The starting design was an antibody Fv modelled against a restriction alleviation protein of the Lar family. Every structure described here, and every gain, loss or lack of change in binding, was computed rather than measured.

Target sequence: MSDLKPCPFCGGEPELISSKPSTANHNKGAVHFGVACFELKCPIMPYPKLWQVNETDAVNAWNKRKEQE

Starting design: VH: QVQLVQSGGEVKKPGASVKVSCKASGYSISLLVVSWVRQAPGQGLEWMGWITAEEQVMKYAQKVQGRVSMTIDTHTSTANMELRSLRSDDTAVYYCAKAPGNPYDPRYFFYMDVWGQGTTVTVSS VL: DVVMTQSPLSLPVTLGQPASISCRSSQSLLDYDGDNELSWFQQRPGQSPRRLIYKASNLESGVPDRFSGSGSGTDFTLKISRVEAEDVGVYYCMQGVQSPPTFGGGTKVEIK

Structure prediction before any mutation:
Amino acid sequence: MSDLKPCPFCGGEPELISSKPSTANHNKGAVHFGVACFELKCPIMPYPKLWQVNETDAVNAWNKRKEQE
Amino acid sequence: QVQLVQSGGEVKKPGASVKVSCKASGYSISLLVVSWVRQAPGQGLEWMGWITAEEQVMKYAQKVQGRVSMTIDTHTSTANMELRSLRSDDTAVYYCAKAPGNPYDPRYFFYMDVWGQGTTVTVSS
Amino acid sequence: DVVMTQSPLSLPVTLGQPASISCRSSQSLLDYDGDNELSWFQQRPGQSPRRLIYKASNLESGVPDRFSGSGSGTDFTLKISRVEAEDVGVYYCMQGVQSPPTFGGGTKVEIK
């Protein structure tokens, strides 16, 4: 079960996604996880640069919000 | 002109697996973003998932999550979809559809501009 | 998920007469650039779907100009100005403004 917070840029529902790179030496053949916004009305559509080894870590990384100063 | 040619139809028993291939042919075409869509007899279209080439970023429909695997091999211009633990309600025609553009720009992932001819999978006891 | 509702479910038409198919979405299909991410597909009997229209109104290459699309936001229409025998089949709308892409239930066009 994923408890994904809304996208911070558009308020839309983000998606938990996976990647199994065929060409990346360090991650080749291994499934990794991230969260992205696939709302085309979003001005940013944030997409993971750093992938996580499991779904829970991907959800936690996406939900982590730095407190505004 | 781009064509997507799919593997032949299959008859399977419940609990088995099926692998459907989808090969792009024609003029200098890379297969970079693919969706799989199925259609049960007499029913509408049901999206199953999408996958990008190289990084093979993917999202599967909830109904098949955990039972489906997808790949794209850019050297052979071939996408594959495997559906495991088959049930009778998996009986359908399975289509591959490609998107234009590059695998890093999601604005066009869902365009489905060229479709394969379909692969009939029948699951019966 | 965005729900796509088509009407009518069945559309018997006379050859040479116009036909009109409606598609409504549960959310706006306008993207950030102001384009409607709505596609129309034709599925002839025994064949795979074929894209006719993208971004609500752009006709795909090789599609006869008797087909046209219109609408914006949540309300879209596919029109055939003069139905020909080869136009028999099921027509689907699909939204691509967000994942997962979702299809309408289809409209069966048949000659009466």
């Amino acid at each position: 079960m994923s408890d994904l917070k809304p996208c911070p840029f558009c308020g839309g529902e983000p998606e938990l996604i996976s990647s199994k790179p065929s060409t990346a030496n360090h991650n080749k053949g291994a499934v990794h996880f991230g969260v992205a916004c696939f709302e085309l009305k979003c001005p940013i559509m944030p997409y993971p640069k750093l992938w996580q080894v499991n779904e829970t870590d991907a959800v936690n990384a996406w939900n982590k919000r730095k407190e505004q100063e | 002109q781009v064509q997507l040619v799919q593997s032949g139809g299959e008859v399977k028993k419940p609990g088995a697996s099926v692998k459907v291939s989808c090969k792009a042919s024609g003029y200098s075409i890379s297969l970079l973003v693919v969706s799989w869509v199925r259609q049960a007899p007499g029913q509408g279209l049901e999206w199953m998932g999408w996958i990008t080439a190289e990084e093979q970023v993917m999202k599967y429909a909830q109904k098949v999550q955990g039972r489906v695997s997808m790949t794209i091999d850019t050297h052979t211009s071939t996408a594959n979809m495997e559906l495991r633990s088959l049930r009778s309600d998996d009986t359908a025609v399975y289509y591959c559809a490609k998107a234009p553009g590059n695998p890093y720009d999601p604005r066009y992932f869902f365009y489905m501009d060229v479709w394969g001819q379909g692969t009939t999978v029948t699951v019966s006891s | 998920d965005v729900v796509m509702t088509q009407s009518p479910l069945s559309l018997p038409v006379t050859l040479g007469q116009p036909a009109s198919i409606s598609c409504r979405s549960s959310q706006s299909l306008l993207d950030y650039d102001g384009d409607n991410e709505l596609s129309w597909f034709q599925q002839r009997p025994g064949q795979s779907p074929r894209r006719l229209i993208y971004k609500a109104s752009n006709l795909e290459s090789g599609v006869p100009d008797r087909f046209s699309g219109s609408g914006s936001g949540t309300d879209f229409t596919l029109k055939i100005s003069r139905v020909e025998a080869e136009d028999v089949g099921v027509y689907y709308c699909m939204q691509g403004v967000q994942s997962p892409p979702t299809f309408g239930g289809g409209t069966k066009v048949e000659i009466k």

Residues are numbered sequentially along each chain, without an antibody numbering scheme. Heavy CDR-H2 ran alongside target Ser18 to Ser22, joined to that stretch by backbone hydrogen bonds. Heavy Trp50, Pro106 and Phe109 gathered with light Ser99 around target Phe38, while light CDR-L1 and CDR-L3 met the loop carrying target Leu40. This was the first working design.

## Round 1

For the variant with heavy p.Gln56Gly and p.Arg107Asp, predicted binding strength shrank sharply. Heavy Gln56 had hydrogen bonded to the backbone of target Lys20 through both its side chain and backbone, while heavy Arg107 only grazed target Leu40. Glycine may have loosened CDR-H2, but no reliable pose emerged to show this.

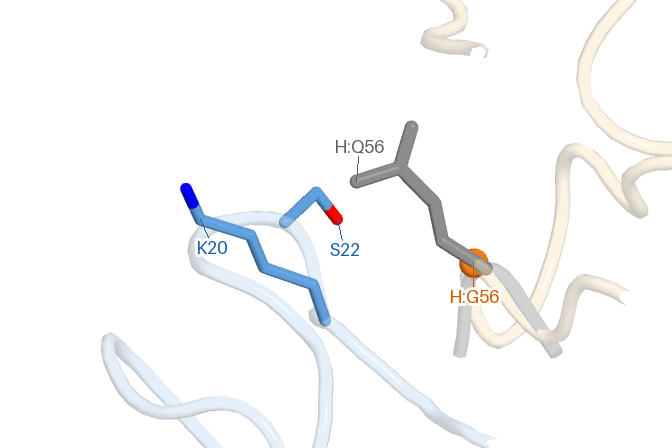
Heavy p.Gln56Gly near target Lys20 and Ser22, with the old side chain gray, the new one orange and target residues blue. Dashes in these pictures mark polar contacts in a single prediction; only those that persist from model to model count as bonds in the text.

## Round 2

When introduced together, heavy p.Val57Asp and p.Pro106Arg and light p.Gln98Tyr severely impaired predicted binding. Heavy Val57 had rested against target Tyr47 and Trp51, heavy Pro106 against Phe38 and Met45, and light Gln98 against Glu39. The variant could not be placed with confidence. Burying aspartate against aromatic rings was one plausible cost.

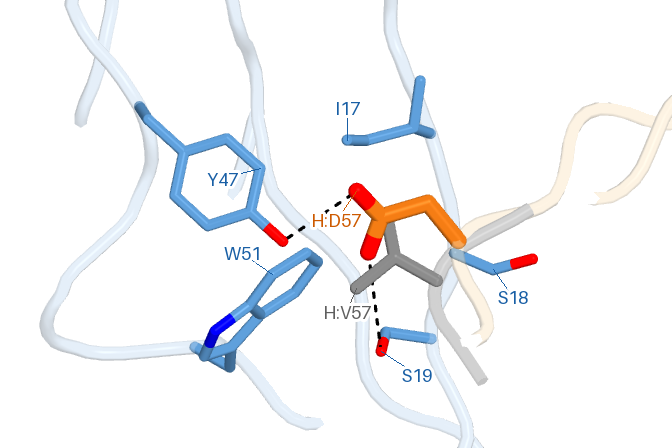
Heavy p.Val57Asp among target Ile17, Ser19, Tyr47 and Trp51.

## Round 3

With heavy p.Trp50Asp and p.Arg107Pro and light p.Gln27Leu in the binder, affinity was expected to fall steeply. Heavy Trp50 had covered target Phe38, whereas heavy Arg107 and light Gln27 merely brushed the target. Losing the large indole ring or constraining CDR-H3 with proline could each have hurt, though the new contacts remained uncertain.

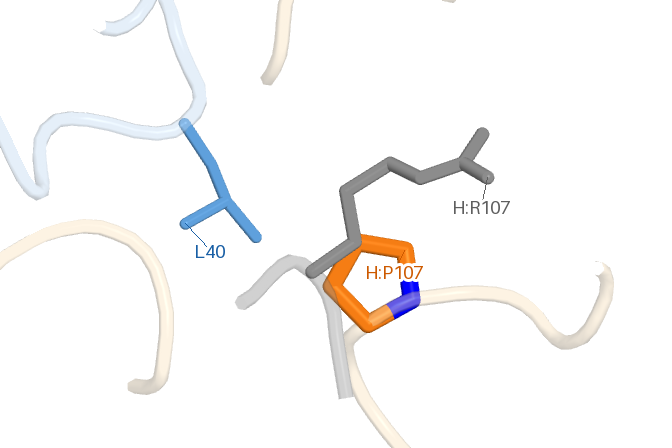
Heavy p.Arg107Pro near target Leu40, with the variant laid onto the working design's pose.

## Round 4

Our model estimated that heavy p.Gln56Arg and p.Phe109Leu with light p.Pro100Ala greatly diminished binding. No dependable complex resulted. The substitutions replaced the heavy-chain amide bonded to target Lys20 and a ring lying against target Phe38. Either may have mattered more than light Pro100, which scarcely reached target Glu15.

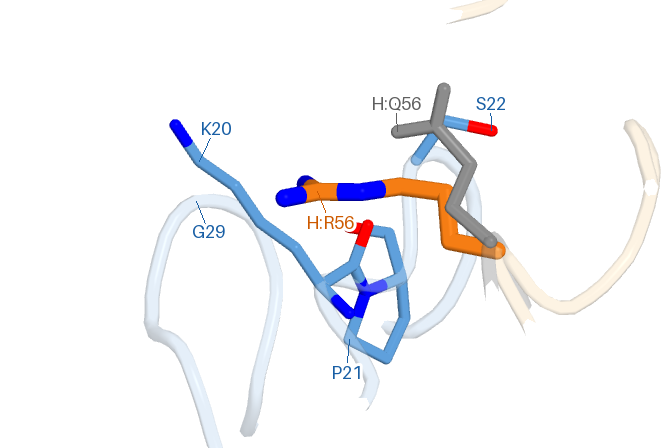
Heavy p.Gln56Arg near target Lys20, Pro21 and Ser22, overlaid on the working design's pose.

## Round 5

In the case of heavy p.Glu54Asp with light p.Tyr32Arg and p.Pro100Ile, affinity was predicted to decrease greatly. Heavy Glu54 had held target Ser22 through its backbone. Light Tyr32 had shared a backbone hydrogen bond with target Leu40 and lain across Lys41, Cys42 and Pro43. A flexible, charged arginine may have covered that loop poorly, but the variant's position was unresolved.

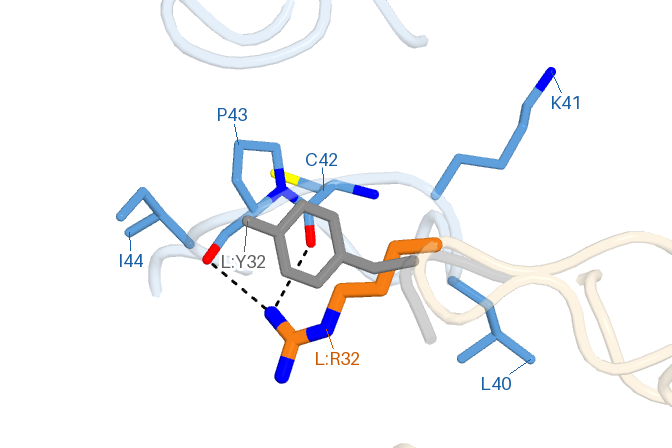
Light p.Tyr32Arg beside target Leu40 through Ile44.

## Round 6

For the light p.Asp31Glu and p.Glu37Leu variant, computed binding strength dropped a long way. Both original residues had touched target Leu40. Leucine might seem a better neighbour for that nonpolar side chain, yet no credible pose was found, and the old contacts did not explain the loss. The starting design remained the working design.

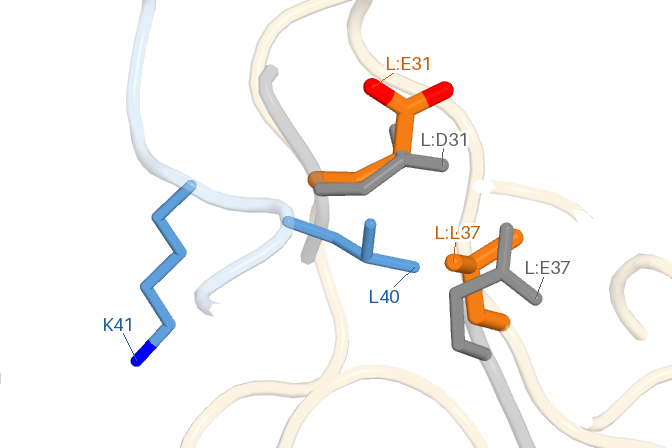
Light p.Asp31Glu and p.Glu37Leu near target Leu40 and Lys41.

## Round 7

Introduced into this binder, heavy p.Glu54Tyr with light p.Tyr32Phe and p.Ser99Tyr improved predicted binding. Light Tyr99 gave up serine's hydrogen bonds to target Glu15 and Phe38 and lay against both Phe38 and Leu40. Light Phe32 kept only the contact with target Pro43, and heavy Tyr54 retained the backbone pairing with target Ser22.

The binder shifted, bringing heavy Lys59 onto target Phe38 and heavy framework Thr74 to target Ser22, while heavy Gln56 and Met58 lost their hydrogen bonds to the target. Better cover of the nonpolar patch may have outweighed those losses, although no substitution was tested alone. All three entered the working design.

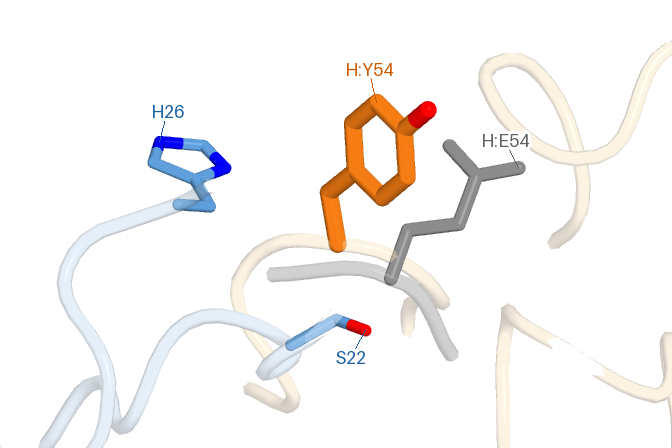
Heavy p.Glu54Tyr near target Ser22 and His26.

## Round 8

Were the new working design to carry heavy p.Arg107Ala and light p.Phe32Lys, its predicted affinity would fall sharply. Heavy Arg107 had by now bonded to the backbone of target Pro43 and leaned on Met45, and light Phe32 also met Pro43. Both substitutions may therefore have weakened the hold on one loop, though no trustworthy structure confirmed it.

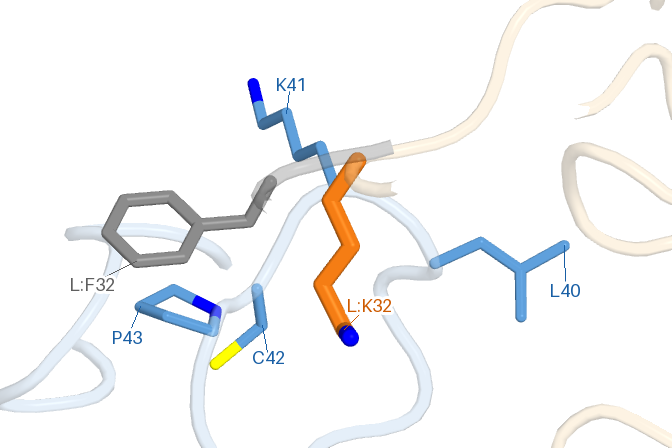
Light p.Phe32Lys beside target Leu40 through Pro43.

## Round 9

By our model's estimate, heavy p.Gln56Tyr and p.Phe109Tyr diminished binding drastically. Heavy Gln56 had only skimmed the target in the shifted pose, while heavy Phe109 sat against target Tyr47. The variant had no clear placement. Extra bulk in CDR-H2 or an unsatisfied hydroxyl in CDR-H3 were possible causes.

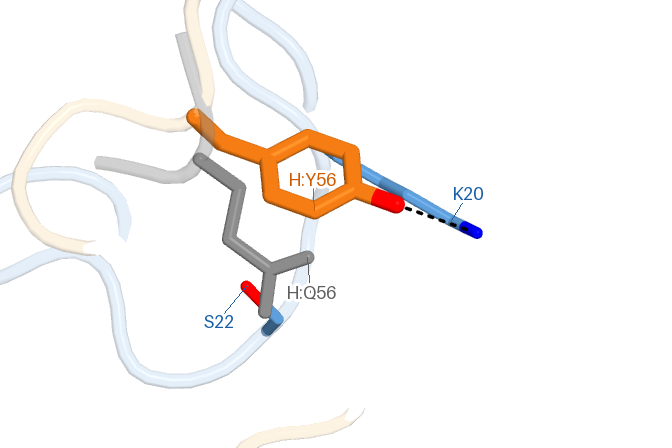
Heavy p.Gln56Tyr near target Lys20 and Ser22.

## Round 10

Given heavy p.Pro103Val and p.Phe110Tyr, affinity was expected to decrease by a wide margin. Heavy Pro103 had hardly met target Tyr47, and heavy Phe110 had pressed on target Leu40. Proline may have supported the loop's shape, or tyrosine may have been too long for the site. The modelled complex was too uncertain to tell.

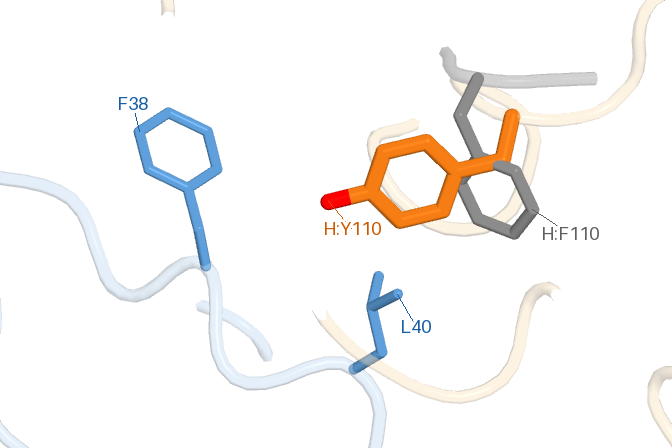
Heavy p.Phe110Tyr near target Phe38 and Leu40, superimposed on the working design's pose.

## Round 11

For the variant with heavy p.Glu55Gly and p.Pro106Arg and light p.Tyr99Gly, modelled binding strength shrank. Heavy Gly55 kept a backbone bond to target Ser19 but lost Lys20 and Trp51. Light Gly99 traded the ring's contacts with target Phe38 and Leu40 for a backbone bond to Glu15.

Heavy Arg106 preserved proline's contacts with target Phe38, Met45 and Tyr47 and added hydrogen bonds to the Cys37 and Met45 backbones. The pose moved, restoring the pairing of heavy Met58 with target Ser18 but taking heavy Lys59 off Phe38. The new bonds apparently did not make up for what was lost.

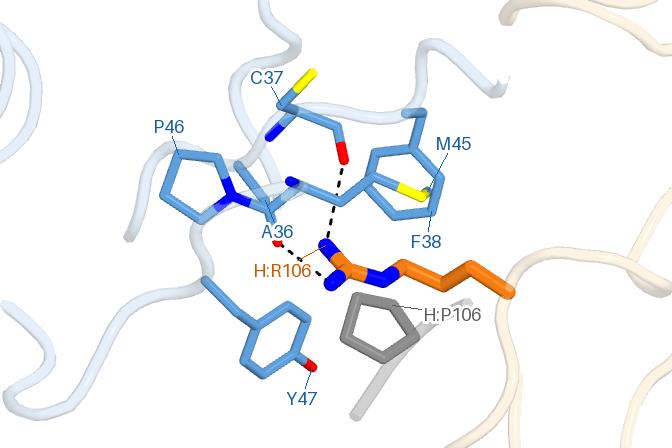
Heavy p.Pro106Arg among target Cys37, Phe38, Met45 and Tyr47.

## Round 12

When placed in the working design, heavy p.Tyr54Glu and p.Arg107Lys with light p.Tyr99Gly impaired predicted binding. Heavy Glu54 still bonded to target Ser22, but heavy Lys107 left target Pro43 and Met45 for Leu40, and light Gly99 made only glancing contact. The binder moved, again separating heavy Lys59 from target Phe38. As in round 11, loss of the light Tyr99 ring was a plausible contributor.

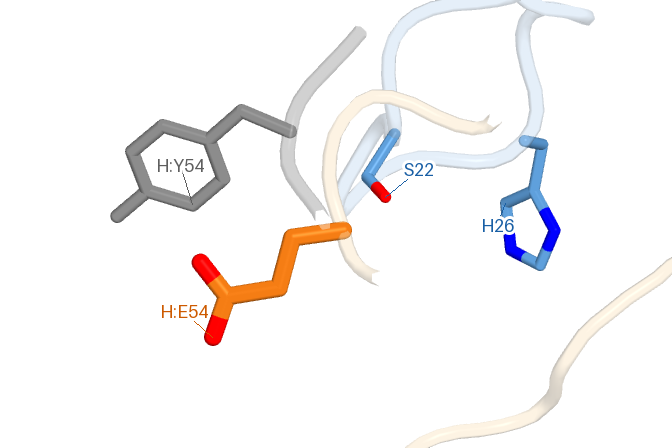
Heavy p.Tyr54Glu near target Ser22 and His26.

## Round 13

With the binder carrying heavy p.Glu55Trp and p.Gln56Tyr, computed affinity fell steeply. Heavy Glu55 had made backbone bonds to target Ser19 and Lys20 and rested on Trp51, while heavy Gln56 was only lightly engaged. Adjacent bulky rings may have crowded this close backbone approach, although no convincing pose was available.

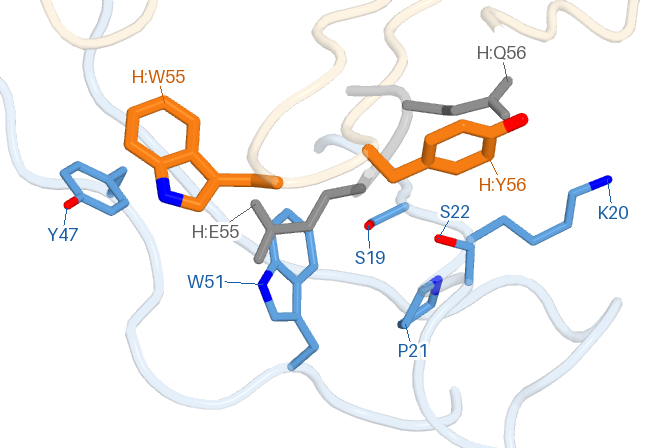
Heavy p.Glu55Trp and p.Gln56Tyr near target Ser19 through Ser22, Tyr47 and Trp51.

## Round 14

Our model estimated that heavy p.Pro103Tyr and p.Phe109Trp with light p.Phe32Thr strongly diminished binding. Both heavy substitutions enlarged residues near target Tyr47, while threonine removed the ring lying on target Pro43. Crowding at one site and lost cover at the other were both conceivable, but the new interface could not be established.

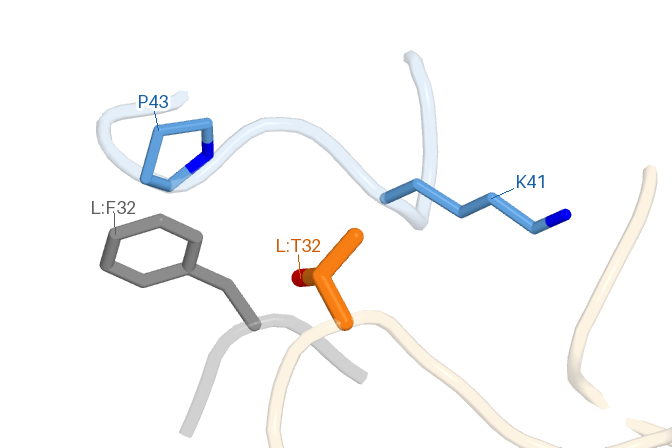
Light p.Phe32Thr near target Lys41 and Pro43.

## Round 15

In the case of heavy p.Tyr108Asp with light p.Phe32Tyr and p.Ala56Gly, a large decrease in affinity was predicted. No firm pose emerged. Tyrosine at light 32 had contacted target Pro43 in the starting design, as phenylalanine now did, and neither heavy Tyr108 nor light Ala56 consistently touched the target. Contacts therefore explained little, and the loss may have arisen within the antibody's loops.

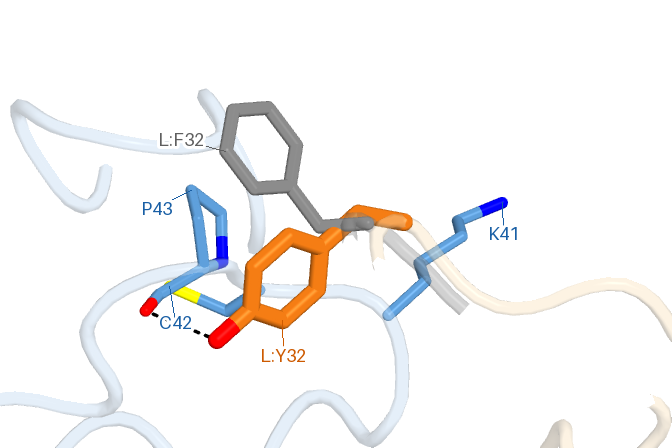
Light p.Phe32Tyr beside target Lys41, Cys42 and Pro43.

## Round 16

For the variant with heavy p.Phe110His and light p.Val97Trp and p.Tyr99Asn, predicted binding strength shrank severely. Heavy Phe110 had contacted target Leu40, light Val97 had met Lys41, and light Tyr99 had spanned Phe38 and Leu40. Asparagine would offer less nonpolar surface and tryptophan would need more room, but without a reliable pose these remained guesses.

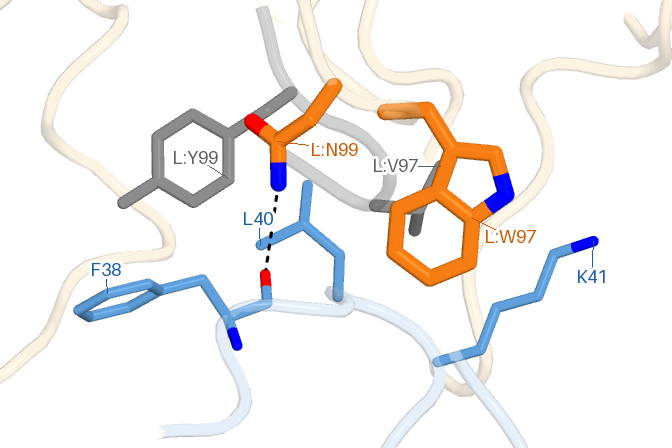
Light p.Val97Trp and p.Tyr99Asn near target Phe38, Leu40 and Lys41.

## Round 17

When introduced as a pair, heavy p.Tyr54Glu and p.Phe110His improved predicted binding. Heavy Glu54, the starting residue, exchanged tyrosine's backbone pairing with target Ser22 for bonds from its own backbone to Ser22 and Asn25, and touched Ala24. Heavy His110 stayed against target Leu40. Heavy Gln56 settled on target Lys20 and the light Ser28 backbone bonded to target Lys41, while heavy Thr74 left Ser22.

A better fit along the target's Ser22 to Asn25 loop may have helped, but the two effects were not separated. Each substitution had appeared in a weaker variant, so its companions probably mattered. Both were carried forward.

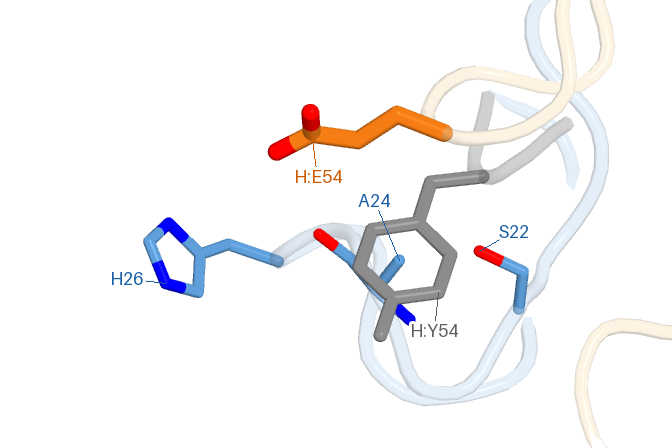
Heavy p.Tyr54Glu near target Ser22, Ala24 and His26.

## Round 18

With heavy p.Arg107Gln and light p.Ser28Asp in the binder, affinity was expected to hold about steady. Light Asp28 kept the backbone bond to target Lys41 and added a salt bridge to it. Heavy Gln107 only brushed target Met45, where arginine had rested. Heavy Glu54 regained backbone pairing with target Ser22 but lost Asn25, and heavy Gln56 came off Lys20. Gains and losses may have cancelled, and neither substitution was kept.

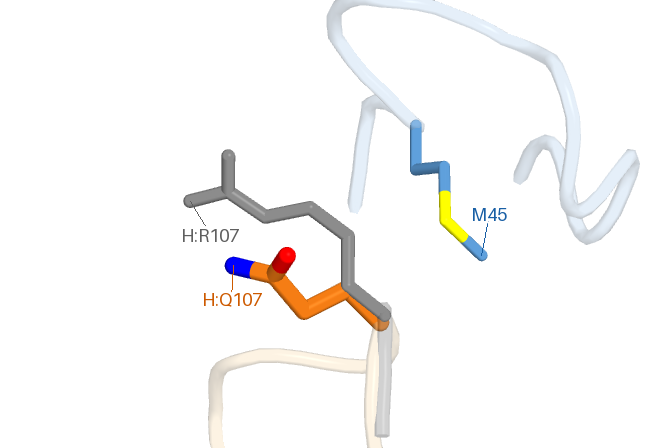
Heavy p.Arg107Gln near target Met45.

## The resulting design

The best design came from round 17. It differed from the start by heavy p.Phe110His and light p.Tyr32Phe and p.Ser99Tyr. Its predicted binding was far better than the starting design's, and its interface was modelled with moderate confidence.

Final design: VH: QVQLVQSGGEVKKPGASVKVSCKASGYSISLLVVSWVRQAPGQGLEWMGWITAEEQVMKYAQKVQGRVSMTIDTHTSTANMELRSLRSDDTAVYYCAKAPGNPYDPRYFHYMDVWGQGTTVTVSS VL: DVVMTQSPLSLPVTLGQPASISCRSSQSLLDFDGDNELSWFQQRPGQSPRRLIYKASNLESGVPDRFSGSGSGTDFTLKISRVEAEDVGVYYCMQGVQYPPTFGGGTKVEIK

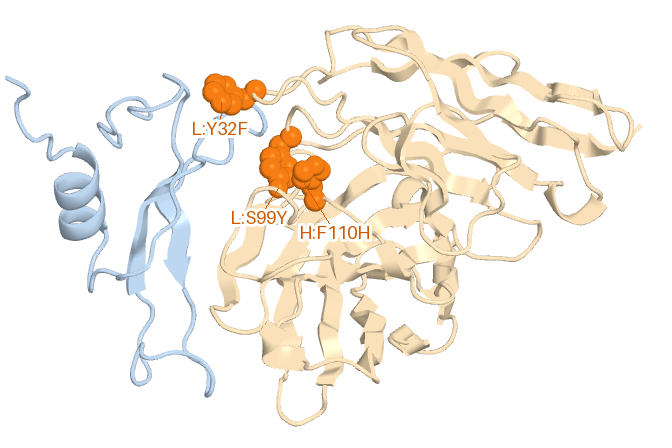
The whole final complex, with the target pale blue, the binder pale orange and side chains that differ from the start as orange spheres.

Substitutions always came in groups, so preferences at single positions are inferences. The predictions favored rings over the target's nonpolar surface: heavy Trp50 and light Tyr99 on Phe38, light Tyr99 and heavy His110 on Leu40, light Phe32 on Pro43, and heavy Phe109 on Tyr47. Heavy Pro106 spanned target Phe38, Met45 and Tyr47.

In heavy CDR-H2, they favored the starting residues. Glu54 and Glu55 bonded through their backbones to the target's Ser19 to Asn25 stretch, and Glu55 also hydrogen bonded to target Tyr47 and Trp51. Small, nonpolar heavy Val57 fitted against target Ile17 and Trp51, and positively charged heavy Lys59 formed a salt bridge with target Glu15.

The predictions disfavored combinations that put glycine or bulkier residues at heavy 55 or 56, placed aspartate at heavy 50 or 57, replaced heavy Pro103 or Phe109, or removed the ring at light 32 or 99. Added hydrogen bonds or a salt bridge did not ensure a predicted gain, and both improvements came with aromatic cover over target Phe38, Leu40 and Pro43.